The target is an ester cyclase from Nannocystis sp., or possibly one domain of it: MTQWNPSQQHLLDMWQKHMYSEFVLKDVDMALSTMTDDPYVLCVPVGNGGYGQAGVRRFYGEQFFTGMPADIQSTQVALTIAENTLIEESVISFTHDIPMAWMLPGVGPTGRRVELAFIGVISFHDGKICSERLYWDQASVLVQLGVIDRGTPAVCGVEPARLLQDPSKLAGRTLA

The starting design is a 65-residue minibinder: MTRVEKYALQVAELGVRGAKKSSERAAEIVAYAANAVDNEGELGPEEAAFKLFQAIRDLERLIHQ

The site spans a helical surface of the target, including D13, Q16, K17, Y20 and V24, and a strand carrying T75 and Q76. The binder meets it mainly with helix 3. All structures and effects on binding here are a prediction model's informed guesses, and none is a measurement. Each mutant is made from, and compared with, the best design so far, called the parent.

## Mutant 1: E46A/A49T

Both changes lie in the binder's helix 3, where E46 hydrogen bonds to and packs against target Y20, and A49 grazes the same tyrosine. The calculation strongly disfavors the mutant, which has no reliable placement on the target. Alanine cannot keep the hydrogen bond, and branched threonine suits a helix less well, so either could be responsible.

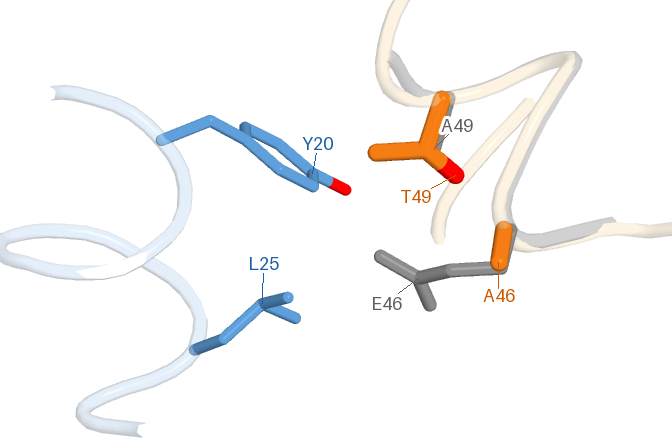
E46A/A49T is overlaid on the parent's pose near target Y20 and L25, with old side chains gray, new ones orange and target residues blue. In every panel, a dashed line is a polar contact in that particular model; the text counts only contacts that most of the models share.

## Mutant 2: A49I/H64G

A49 sits at the edge of target Y20, while H64, at the end of helix 3, rests on target T75 and Q165. This pair is heavily disfavored, and its binding mode is uncertain. Isoleucine may crowd the tyrosine, while glycine gives up the histidine's packing and may fray the helix.

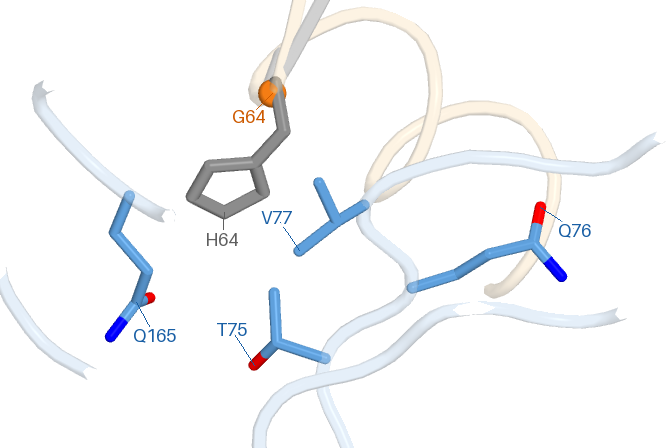
H64G is overlaid on the parent's pose beside target T75, Q76, V77 and Q165.

## Mutant 3: Q54V/E60R

Midway along helix 3, Q54 hydrogen bonds to target D13 and Q16; E60 only brushes target S74, T75 and Q76. The calculation disfavors the mutant by a wide margin and finds no convincing pose. Valine's inability to hydrogen bond through its side chain is a likely cause, though the charge reversal at 60 may contribute.

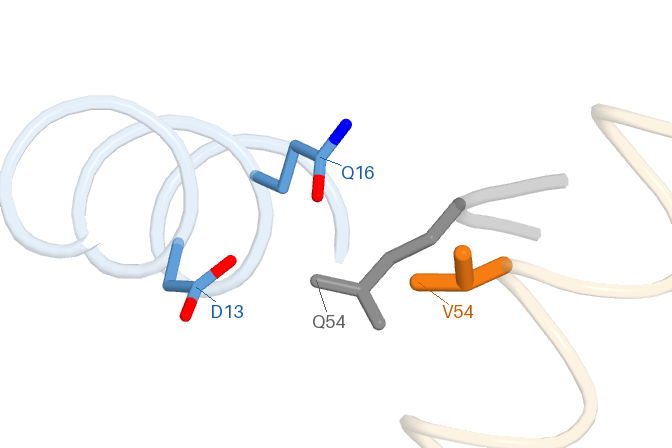
Q54V is shown with target D13 and Q16.

## Mutant 4: E28L/R61L

E28, in helix 2, hardly reaches target M1. R61, in helix 3, hydrogen bonds to target Q76 and packs against it and L79. The mutant is disfavored, with no dependable pose. Leucine at 61 offers nothing to the glutamine's polar amide, which may matter more than the peripheral change at 28.

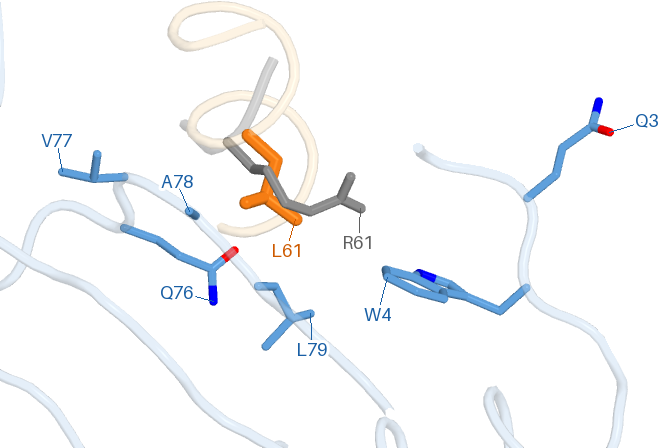
R61L is shown near target Q76, V77, A78 and L79.

## Mutant 5: R25N/E46K

R25 in helix 2 just grazes target M1, and E46 is the hydrogen-bond partner of target Y20. The calculation disfavors these changes and leaves the docking unresolved. Lysine cannot accept a hydrogen bond from the tyrosine hydroxyl as glutamate can, although asparagine might also weaken helix 2.

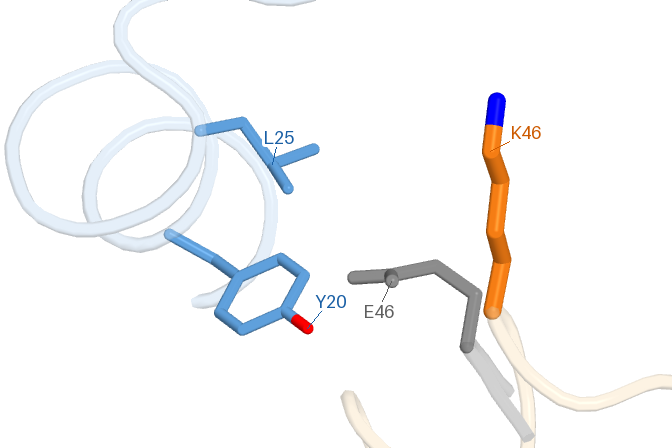
E46K is shown with target Y20 and L25.

## Mutant 6: A49F/Q54K

The small A49 borders target Y20, and Q54 bridges target D13 and Q16. Replacing both is strongly disfavored, and no trustworthy complex emerges. Phenylalanine may be too large for its place. Lysine could in principle pair with D13, but it only donates hydrogen bonds, whereas glutamine also accepts them.

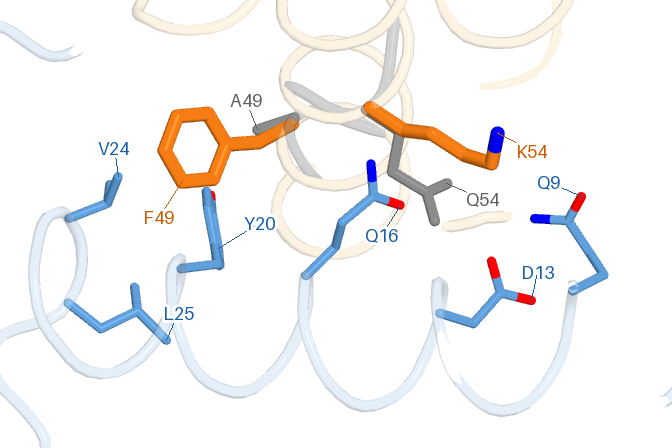
A49F/Q54K is overlaid on the parent's pose near target D13, Q16, Y20 and V24.

## Mutant 7: R3Y/Q54E

R3, in helix 1, packs against target V24, and Q54 bonds to target D13 and Q16. The calculation comes out heavily against the mutant, whose position is uncertain. Glutamate keeps glutamine's shape but would put a negative charge beside D13. Repulsion is plausible, though the rigid ring at 3 may also fit poorly.

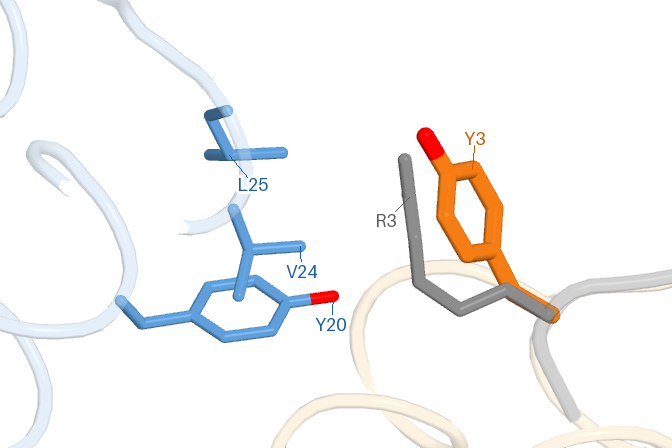
R3Y is overlaid on the parent's pose near target Y20, V24 and L25.

## Mutant 8: A49S/D58E

These helix 3 residues touch the target only lightly, A49 at Y20 and D58 at Q16. The mutant is favored by the calculation and becomes the parent. S49 hydrogen bonds to Y20, E58 skims target Q3, W4, L12 and Q16, and binder F53 gains packing against target M19. Serine probably helps by adding a hydroxyl with little bulk, though glutamate's longer reach and better helix propensity may share the credit.

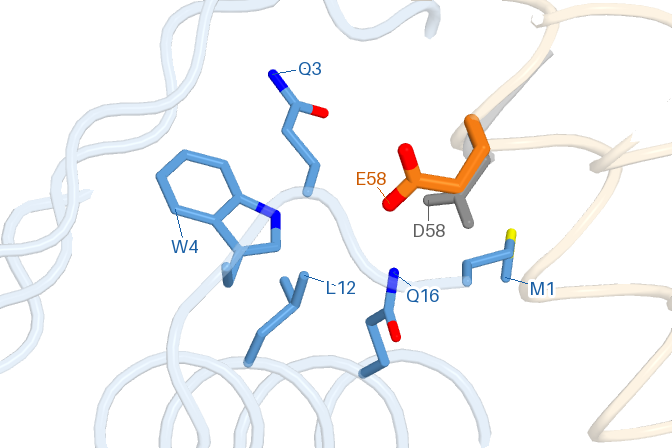
D58E is shown with target Q3, W4, L12 and Q16.

## Mutant 9: F50M/F53L

In helix 3, F50 packs against target Q16, K17 and Y20, and F53 against target M19, Y20 and V24. The calculation strongly disfavors this mutant and cannot place it with confidence. Both replacements are hydrophobic, which suggests that flat aromatic shape matters at one or both positions.

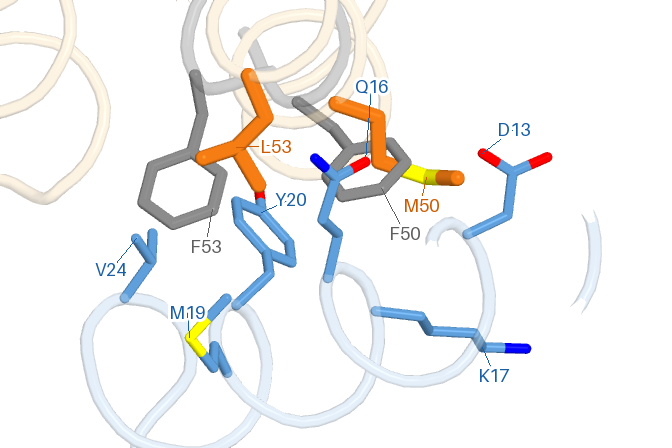
F50M/F53L is shown with target Q16, K17, M19, Y20 and V24.

## Mutant 10: A8T/R61N

A8 in helix 1 has no persistent target contact, while R61 bonds to target Q76 and packs against it and L79. The calculation favors the pair, and both changes are carried forward. T8 stays off the interface, and N61 keeps the Q76 bond and packing but loses L79. Binder R57 also loses a hydrogen bond to the backbone of target S74, and H64 leaves target Q165. A compact amide seems sufficient for Q76, but the contacts do not explain the gain.

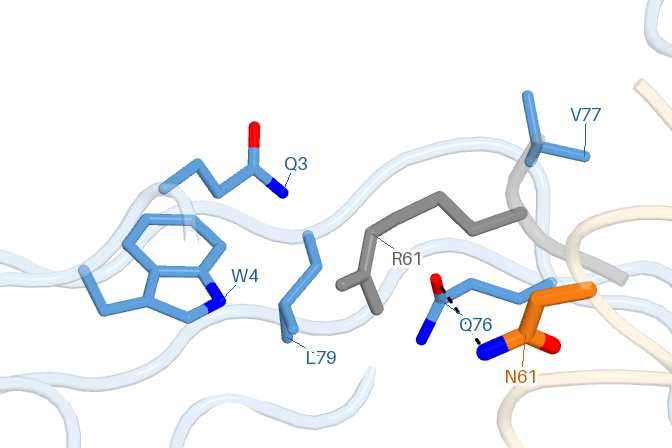
R61N is shown near target Q76, V77 and L79.

## Mutant 11: Y7F/G41P

Y7 in helix 1 lightly touches target Y20 and V24; G41 in helix 2 makes no steady contact. The calculation is essentially indifferent, so the parent stays. F7 packs against V24, a natural match for a nonpolar ring, and P41 remains off the interface. The extra packing brings no net predicted benefit in this pairing.

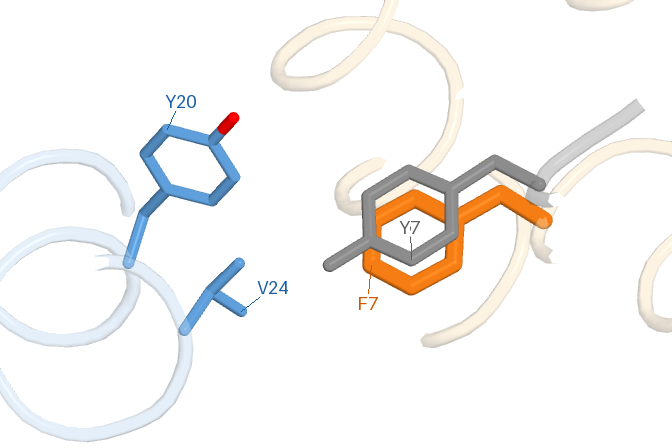
Y7F is shown with target Y20 and V24.

## Mutant 12: A48V/R57T

Both positions are in helix 3. A48 has no lasting target contact, whereas R57 packs against target M19 and forms a salt bridge with target E88. Strongly favored by the calculation, this mutant becomes the parent. V48 still makes no steady contact, T57 merely brushes target Q16, and binder E46 loses packing against target Y20 and L25. These losses do not account for the result. Valine may improve the binder's own packing, or removing the long arginine may let the helix settle better.

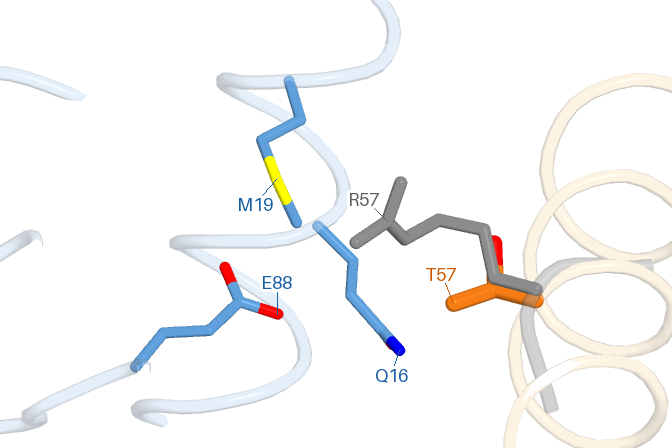
R57T is shown with target Q16, M19 and E88.

## Mutant 13: F50W/F53Y

F50 lies against target Q16, K17 and Y20, and F53 against target Y20 and V24. Enlarging both rings is heavily disfavored and yields no reliable pose. Tryptophan may overfill its space, or tyrosine may bury an unpaired hydroxyl. Together with mutant 9, this suggests a close fit for the phenylalanine pair.

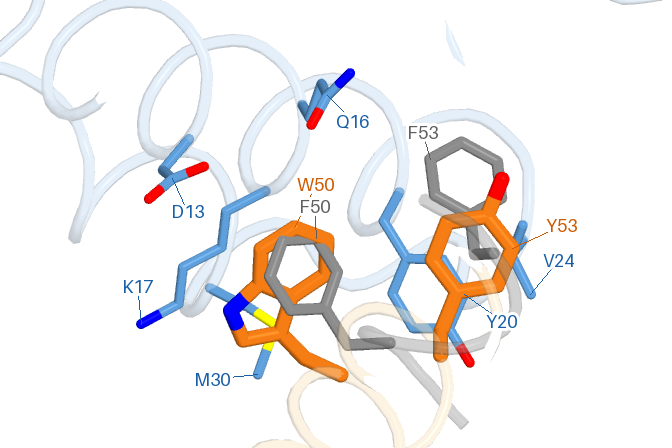
F50W/F53Y is shown with target Q16, K17, Y20 and V24.

## Mutant 14: Y7F/R25I

Y7 skims target Y20 and V24, and R25 now has no steady target contact. The calculation disfavors the mutant sharply, leaving its binding mode undefined. Y7F was tolerated in mutant 11, so suspicion falls on R25I, perhaps through an effect on the binder's fold. The parent has since changed, however, so the comparison is imperfect.

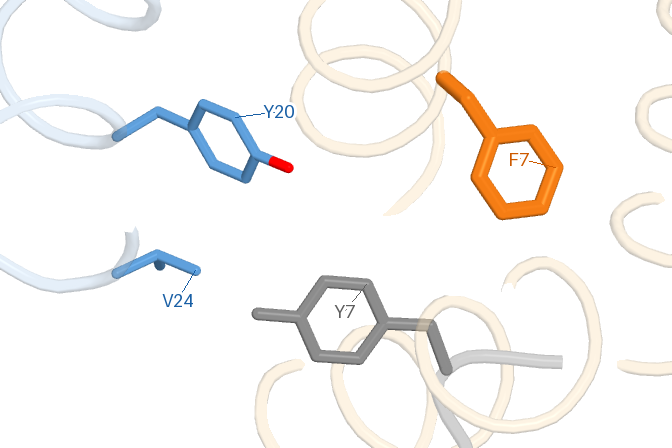
Y7F is overlaid on the parent's pose beside target Y20 and V24.

## Mutant 15: F53Q/H64Y

F53 covers target Y20 and V24, and H64 rests on target T75. This combination is strongly disfavored, with no credible docking. Polar glutamine is probably a poor cover for that hydrophobic patch, though the larger ring at 64 could also interfere.

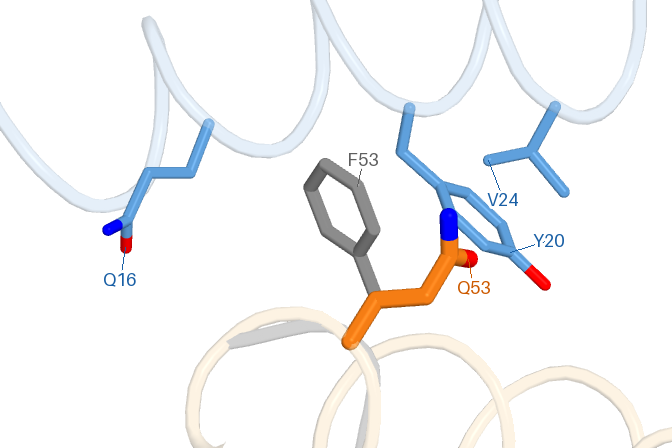
F53Q is overlaid on the parent's pose near target Q16, Y20 and V24.

## Mutant 16: R3Q/N61H

R3 packs against target V24, while N61 bonds to and packs against target Q76. The calculation disfavors the mutant by a large margin. H61 keeps both interactions with Q76, but Q3 scarcely reaches V24. Losing arginine's long aliphatic stem is the more visible explanation, although a cost from histidine cannot be excluded.

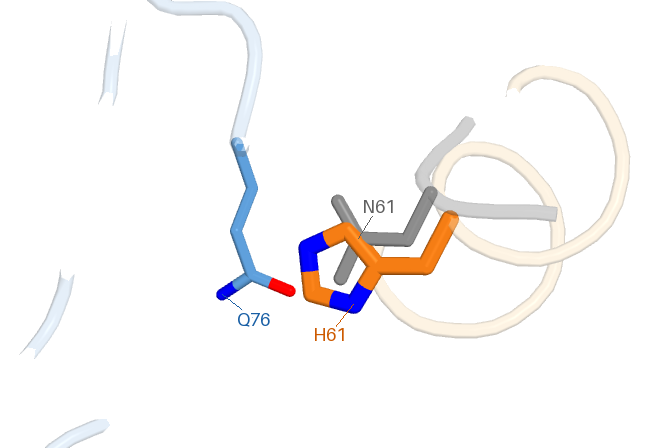
N61H is shown with target Q76.

## The resulting design

The best design is mutant 12, which carries A8T/A48V/A49S/R57T/D58E/R61N. The calculation strongly favors it over the start and predicts its interface with confidence.

Its sequence is: MTRVEKYTLQVAELGVRGAKKSSERAAEIVAYAANAVDNEGELGPEEVSFKLFQAITELENLIHQ

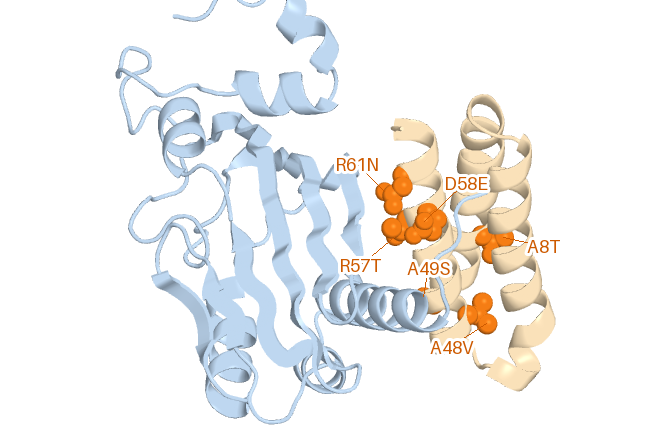
The final complex shows the target in pale blue and the binder in pale orange, with side chains that differ from the start as orange spheres.

## What this target wants

The predictions favor a helix that lays two phenylalanines, binder F50 and F53, around target Y20, with F50 also on Q16 and K17 and F53 on V24. Binder R3 adds a long side chain against V24. Around this core they favor neatly sized polar partners: serine at 49 for target Y20, glutamine at 54 for D13 and Q16, and asparagine at 61 for Q76. In the final model, binder E58 also hydrogen bonds to target Q16, and H64 packs against T75. The salt bridge to target E88 appears dispensable, as the short T57 is favored in combination with V48.

The predictions argue against resizing the phenylalanines or making them polar, putting anything larger than serine at 49, making 54 charged or hydrophobic, and replacing R3. They also disfavor replacing E46 or H64 in the parents tested, and a leucine at 61. Because every mutant carries two changes, these preferences are inferences from pairs, best supported where several substitutions point the same way.